The binder, an antibody Fv, covered a largely helical surface of a DUF1858 domain-containing protein from Bacillota, where charged side chains lay alongside aromatic and aliphatic ones. Nothing here was measured: the structures were predicted, and the binding outcomes were computed from them.

Target sequence: MSKIIDLSKTVYEICTEDSKVIDIMRELGFEGITNPGMLNTAGRFMTLPKGAAMKKISLDKLKEGFESKGYQVKE

Starting design: VH: QVQLVQSGAEVKKPGASVKVSCKASGYTFTSNWMHWVRQAPGQGLEWMGYINPKNGNTKYAQNFQDRVTMTRDTSISTAYMELSRLRSDDTAVYYCAREADIGKNKLGLDYWGQGTTVTVSS VL: DIVMSQSPSSLSASVGDRVTITCKSSQSVYQELLDKNFLAWYQQKPGKSPKLLIYWADKLESGVPDRFSGSGSGTDFTLTISSLQPEDFATYYCQQLYSSYTFGQGTKLEIK

This is the structural model for those sequences.
Amino acid sequence: MSKIIDLSKTVYEICTEDSKVIDIMRELGFEGITNPGMLNTAGRFMTLPKGAAMKKISLDKLKEGFESKGYQVKE
Amino acid sequence: QVQLVQSGAEVKKPGASVKVSCKASGYTFTSNWMHWVRQAPGQGLEWMGYINPKNGNTKYAQNFQDRVTMTRDTSISTAYMELSRLRSDDTAVYYCAREADIGKNKLGLDYWGQGTTVTVSS
Amino acid sequence: DIVMSQSPSSLSASVGDRVTITCKSSQSVYQELLDKNFLAWYQQKPGKSPKLLIYWADKLESGVPDRFSGSGSGTDFTLTISSLQPEDFATYYCQQLYSSYTFGQGTKLEIK
């Protein structure tokens, strides 16, 4: 069953809807925001496009990381 | 104008369940989390949990984890809280309360229902 | 869960007095990345639903008189009423929204 990552959602929403996303985000360089205290606070404001822009991480690389784990990425 | 209207008072026996409704109007129901808070007679406010109406995800306070279920029906803009295996110390006023849109740099429970009195007696 | 402790449990004061109510959390509710304290204050009058007064520890909710103010950071917070009015008779609650959503036990304010 294909899982969808909706880039318009906050990091909080994505991670609480599918806990496997937390591990993928850590592999992709988002370790800090996936900490429970950070996720419940800063994560409610952050989206993946915003986080990628702020950290200068390629959004295409993020999409590829999720796709390699069987997710579809919805912009 | 934001309004939260709750279902009427309930009298229950120990061991029963109660389901309280909260009908929202005056805003987009799915844009804000809905919390449930109770208040026993003469006591303070006790947070019970929330539901995100957009996707149905919930978080419950640890003391209620085994006994509470929060649901919603987006077609009628209504949230529900069901508490099972009632006991006398569940006698309280139960409130629904809307969380301010944190994405608009607000915080807190900005609108509250009128409260629903649940009395649990033998 | 983060425990919220209010002080005092009750107090009496006269119209025109300056009143302070304190709230202490068992863990910090300050988010360094946002520079925000996840703390709110509520007023509840007898027989009524609570009303949001202060959010982000120090921001007044719309329609709240400016005699109310909030201060503090991290674990220690204060609600101040600069010149007490008769309609301020109520119970006041703090709430943290950092990791769960716990309330303080309340402070009952009685007007002499």

Residues are numbered sequentially along each chain rather than by an antibody convention. Binder residues are marked heavy or light, and all others belong to the target. Each variant made one replacement in the template, meaning the best design up to that point.

## Light Leu34 to Trp

Changing light Leu34 to Trp, in CDR-L1, lowered predicted affinity, and the starting design remained the template. The replacement exchanged a branched aliphatic side chain for a much larger indole. Neither design could be placed reliably on the target, so no contact could explain the result.

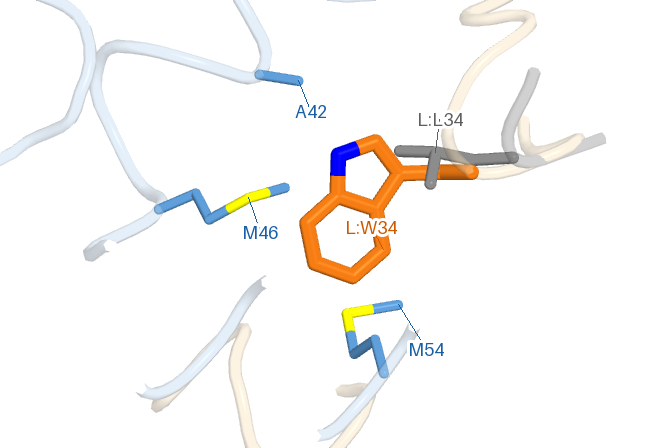
Light Leu34 to Trp near target Ala42, Met46 and Met54, with the old binder laid onto the new pose, the old side chain gray, the new one orange and target residues blue. Only one of the repeated predictions is pictured each time, with dashes for its possible hydrogen bonds; only those that persist from model to model count as bonds in the text.

## Light Leu34 to Tyr

Light Leu34 to Tyr was also inferior by the score and was set aside. The pose was again uncertain. That two large aromatics fared worse than leucine suggested a limit on bulk at this position, although the models could not confirm it.

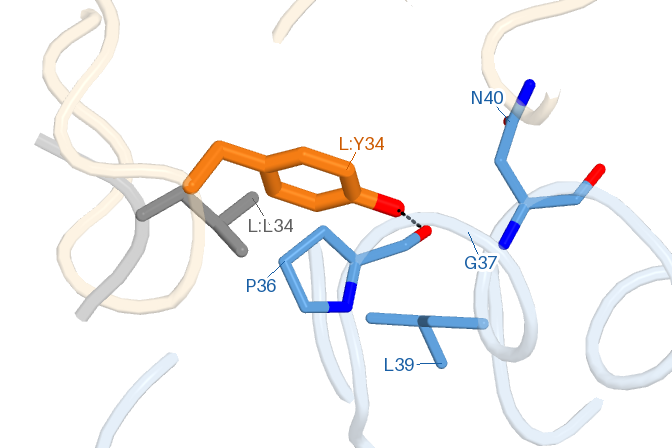
Light Leu34 to Tyr near target Pro36, Gly37, Leu39 and Asn40, with the old binder superimposed on the new pose.

## Heavy Gly103 to Lys

With heavy Gly103 to Lys, in CDR-H3, computed binding went up sharply, and this variant became the template. Whereas the glycine design had no dependable pose, the lysine could be located, just grazing target Glu13. So slight a contact hardly explained the size of the gain. Attraction between opposite charges may have contributed, as may reduced loop flexibility once glycine was gone.

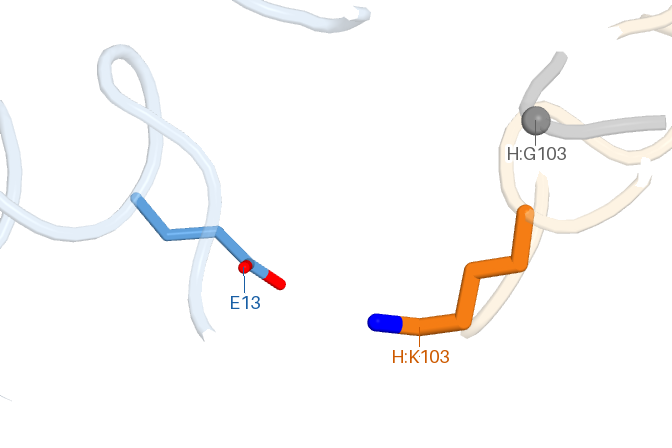
Heavy Gly103 to Lys beside target Glu13.

## Heavy Trp33 to Arg

Heavy Trp33 to Arg, in CDR-H1, left predicted affinity about the same, and the template kept tryptophan. The indole had rested against target Tyr12 and Arg44. Arginine hydrogen-bonded to Tyr12 and still lay against Arg44, at the price of bringing two positive charges together. Elsewhere, heavy Lys54 approached the like-charged target Lys9, while light Gln31 and light Tyr98 gained contact with target Thr41. These gains and penalties plausibly cancelled.

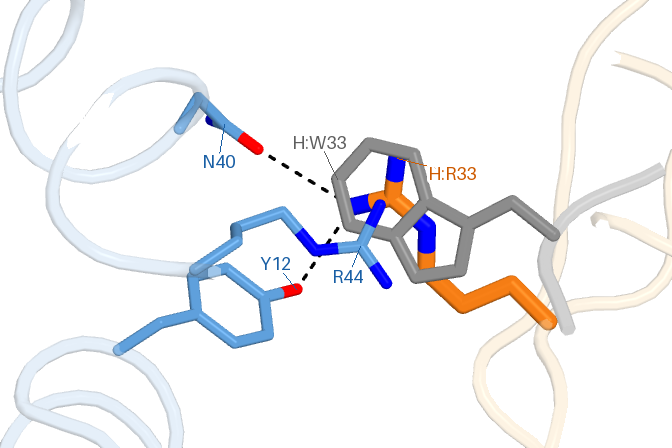
Heavy Trp33 to Arg with target Tyr12, Asn40 and Arg44.

## Heavy Trp33 to Val

The replacement of heavy Trp33 to Val was computed to be unfavorable and was not retained. Valine only brushed target Tyr12 and no longer reached Arg44, and both light Phe38 and light Trp56 lost their packing against target Phe45. Taken with the arginine variant, this suggested that the position needed a side chain long enough to span Tyr12 and Arg44, though not necessarily an aromatic one.

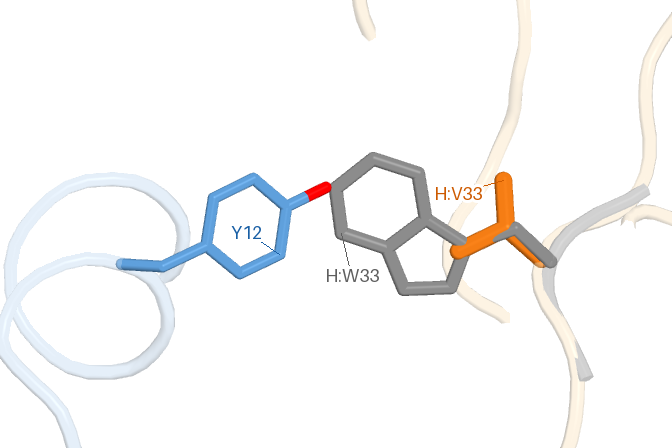
Heavy Trp33 to Val near target Tyr12, with the old binder overlaid on the new pose.

## Heavy Ile102 to Pro

Heavy Ile102 to Pro, in CDR-H3, gave higher predicted affinity and was carried forward. Both side chains sat against target Arg44 and Phe45, so the contacts did not distinguish them. Because its ring restricts the backbone, proline may have held the loop in a shape suited to this surface.

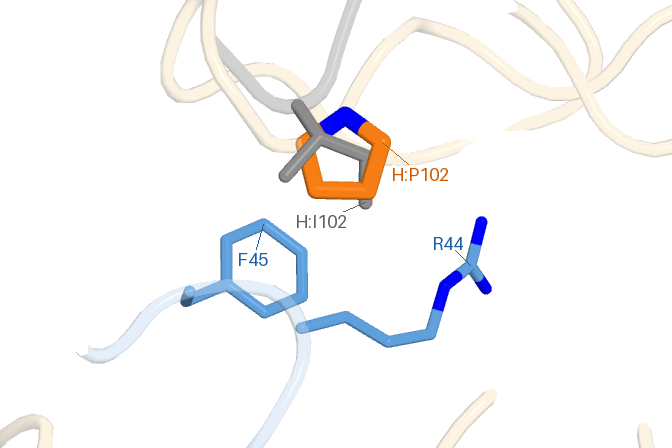
Heavy Ile102 to Pro with target Arg44 and Phe45.

## Heavy Lys103 to Arg

Changing heavy Lys103 to Arg was predicted to be harmless but of no clear benefit, so lysine stayed. In the current template, lysine formed a salt bridge with target Glu13 and leaned on Thr10. Arginine kept the bridge without the Thr10 contact, implying that the positive charge mattered more than the shape carrying it.

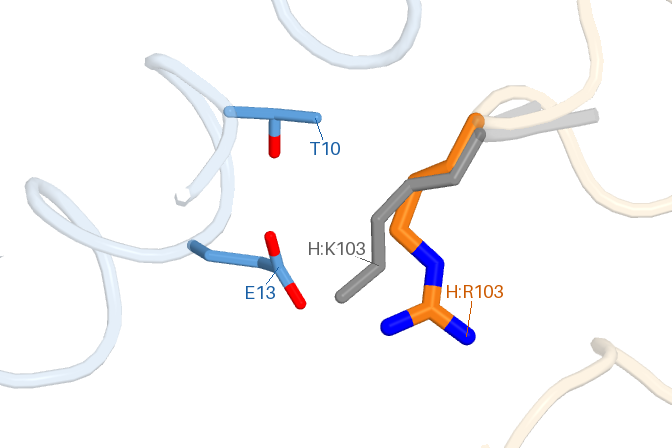
Heavy Lys103 to Arg with target Thr10 and Glu13.

## Heavy Pro102 to Glu

On changing heavy Pro102 to Glu, computed binding went down, and proline was kept. Glutamate still met target Phe45 and turned the packing against Arg44 into a salt bridge. That ion pair apparently did not repay the cost of desolvating a carboxylate or freeing the backbone.

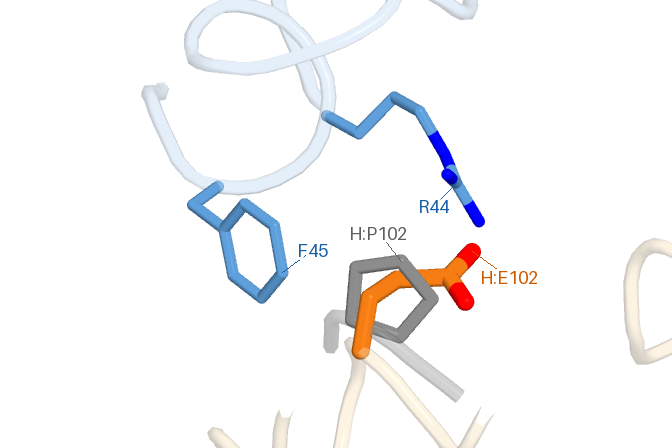
Heavy Pro102 to Glu with target Arg44 and Phe45.

## Heavy Asn52 to Glu

The variant with heavy Asn52 to Glu, in CDR-H2, was superior by the score and became the template. Asparagine had hydrogen-bonded to target Tyr12; glutamate, one methylene longer, kept a hydrogen bond and also packed against that residue. In the other chain, light Gln31 gained a hydrogen bond to target Thr41, light Phe38 came against the same threonine, and light Leu33 met target Ala42. The benefit may therefore have reflected better seating of the whole Fv as well as the local fit.

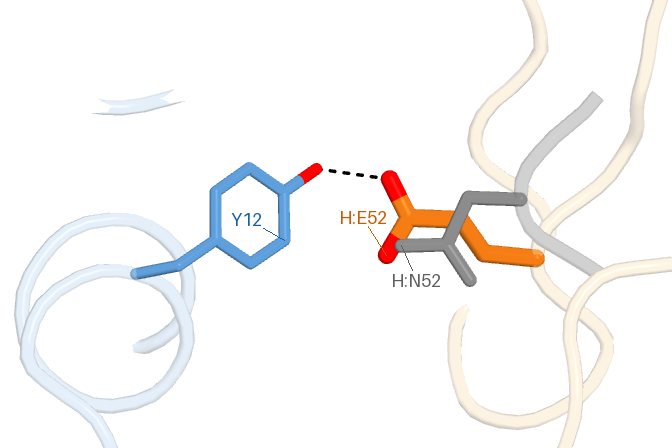
Heavy Asn52 to Glu beside target Tyr12.

## Heavy Asn105 to Leu

Heavy Asn105 to Leu, in CDR-H3, was computed to be roughly neutral and was not adopted. Either residue made only glancing contact with target Phe45. A more hydrophobic side chain probably offered little where it could bury so little surface.

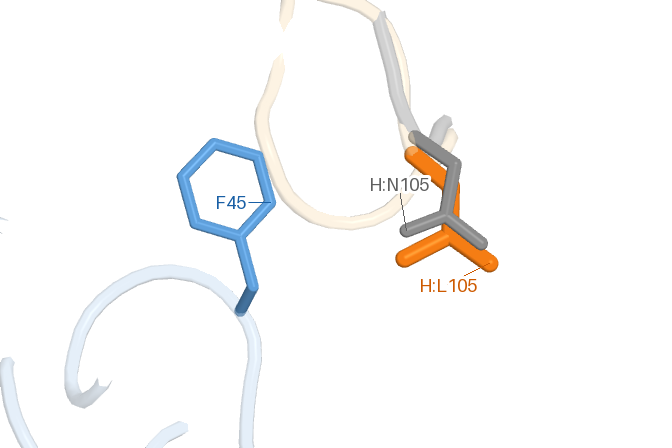
Heavy Asn105 to Leu near target Phe45.

## Light Phe38 to Met

Light Phe38 to Met, in CDR-L1, was predicted to be harmful, leaving the template unchanged. The phenyl ring had covered both target Thr41 and Phe45, whereas methionine held only Phe45. Light Tyr98 also lost Thr41, although light Leu33 gained target Ile33. A narrow, flexible side chain seemed a poor substitute for the broad ring.

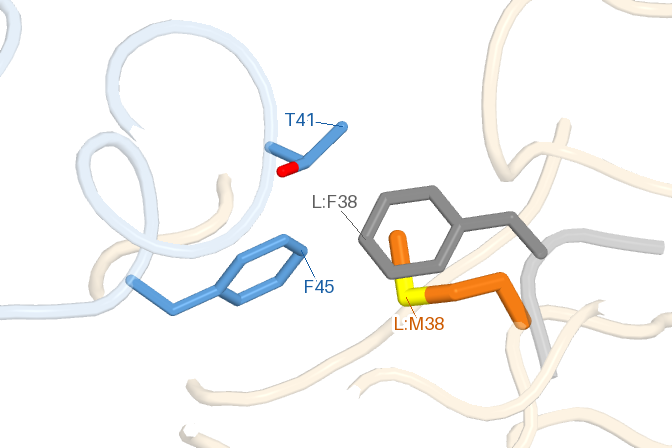
Light Phe38 to Met with target Thr41 and Phe45.

## Heavy Pro102 to Met

With heavy Pro102 to Met, predicted affinity was far lower, and proline again stayed. Methionine lay against the same target residues, Arg44 and Phe45, but light Phe38 lost Phe45 while light Tyr98 picked up target Gly37. The local contacts did not explain so large a fall. Since proline had outranked isoleucine, glutamate and methionine, its compact, constrained ring was the likely advantage.

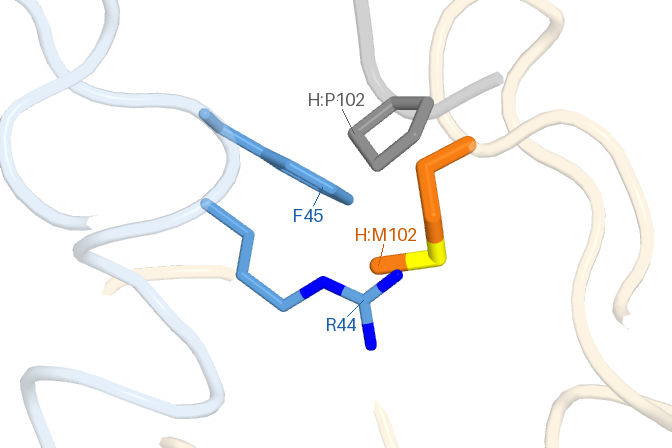
Heavy Pro102 to Met with target Arg44 and Phe45.

## Heavy Leu107 to Gly

Heavy Leu107 to Gly, in CDR-H3, was computed to be strongly unfavorable and was discarded. Leucine had only skimmed target Phe45, and glycine made no persistent contact. That small loss did not account for the outcome. Leucine may instead have supported the loop or its packing against the light chain, which glycine, lacking a side chain, could not do.

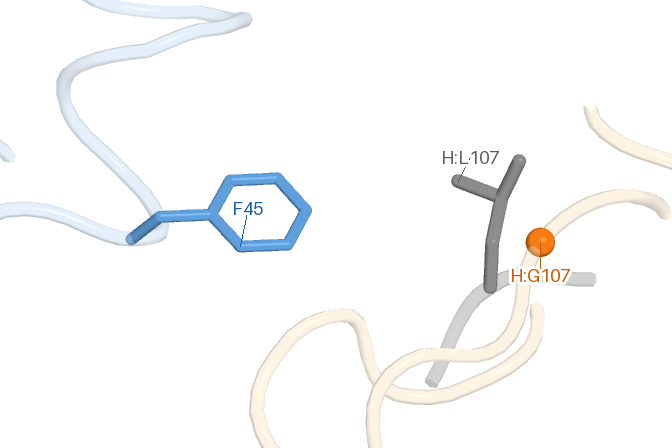
Heavy Leu107 to Gly near target Phe45.

## Heavy Lys54 to Glu

After the replacement of heavy Lys54 to Glu, in CDR-H2, computed binding was essentially unchanged, and the template kept lysine. The charge reversal removed a salt bridge with target Glu17 and left no lasting contact in its place. The bridge thus seemed to contribute little, as is common for ion pairs exposed to water.

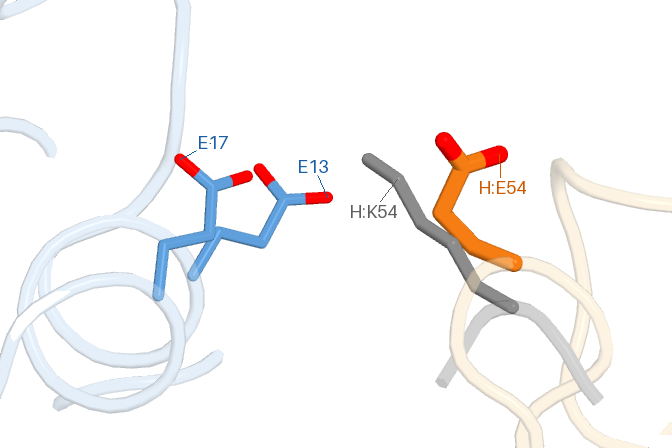
Heavy Lys54 to Glu with target Glu13 and Glu17.

## Light Leu34 to Gly

Light Leu34 to Gly was inferior to the template by the score and was not kept. Leucine had nestled against target Ala42 and Phe45, while glycine scarcely reached Phe45. New packing of heavy Lys103 on target Glu13 and light Lys36 on target Phe45 evidently did not compensate. Together with the aromatic variants, made in the starting design, this pointed to a preference for a medium-sized hydrophobic residue.

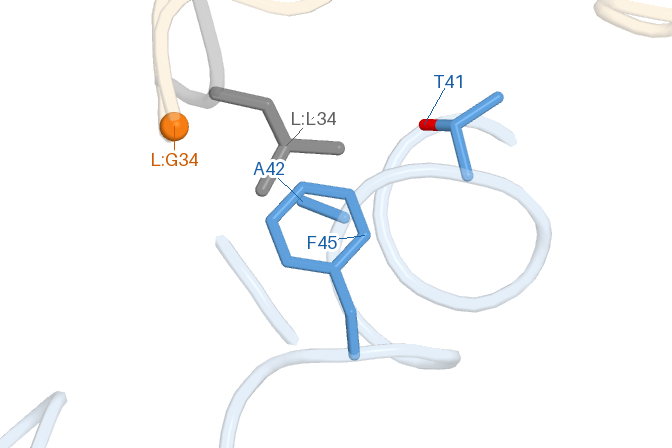
Light Leu34 to Gly with target Thr41, Ala42 and Phe45.

## Light Phe38 to Leu

Changing light Phe38 to Leu lowered predicted affinity, so phenylalanine remained. Leucine kept target Thr41 but lost Phe45, the reverse of methionine, and light Tyr98 again came away from Thr41. Neither replacement spanned both target residues, suggesting that the breadth of the ring mattered beyond its hydrophobicity.

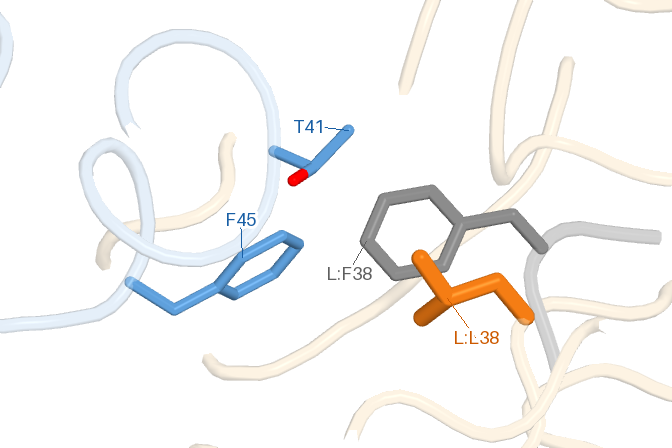
Light Phe38 to Leu with target Thr41 and Phe45.

## The resulting design and the target's preferences

The best design carried three replacements: heavy Gly103 to Lys, heavy Ile102 to Pro and heavy Asn52 to Glu. Its predicted affinity was far higher than that of the starting design, although its interface was modelled with only moderate confidence.

Final design: VH: QVQLVQSGAEVKKPGASVKVSCKASGYTFTSNWMHWVRQAPGQGLEWMGYIEPKNGNTKYAQNFQDRVTMTRDTSISTAYMELSRLRSDDTAVYYCAREADPKKNKLGLDYWGQGTTVTVSS VL: DIVMSQSPSSLSASVGDRVTITCKSSQSVYQELLDKNFLAWYQQKPGKSPKLLIYWADKLESGVPDRFSGSGSGTDFTLTISSLQPEDFATYYCQQLYSSYTFGQGTKLEIK

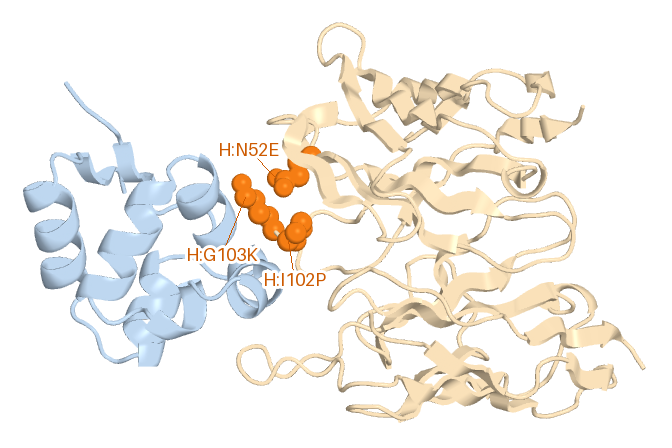
The final complex, with the target pale blue, the binder pale orange and the side chains that differ from the start shown as orange spheres.

On the more polar part of the site, the predictions favored a long side chain at heavy 33 across target Tyr12 and Arg44, glutamate at heavy 52 against Tyr12, and lysine or arginine at heavy 103 opposite Glu13. They preferred proline at heavy 102, against Arg44 and Phe45, and leucine over glycine at heavy 107, perhaps both for loop shape. Heavy Glu99 formed a salt bridge with Arg44 but was never varied, while heavy 54 and 105 each tolerated the one replacement tried.

On the more hydrophobic part, the predictions favored leucine at light 34 against target Ala42 and Phe45, and phenylalanine at light 38 across Thr41 and Phe45. Untested residues completed this patch: light Gln31 and light Tyr98 at Thr41, light Trp56 at Phe45, and light Leu33 among Met38, Ala42, Met46 and Met54. The computed results argued against large aromatics or glycine at light 34, methionine or leucine at light 38, a short side chain such as valine at heavy 33, and glutamate at heavy 102. They weighed most heavily against methionine at heavy 102 and glycine at heavy 107.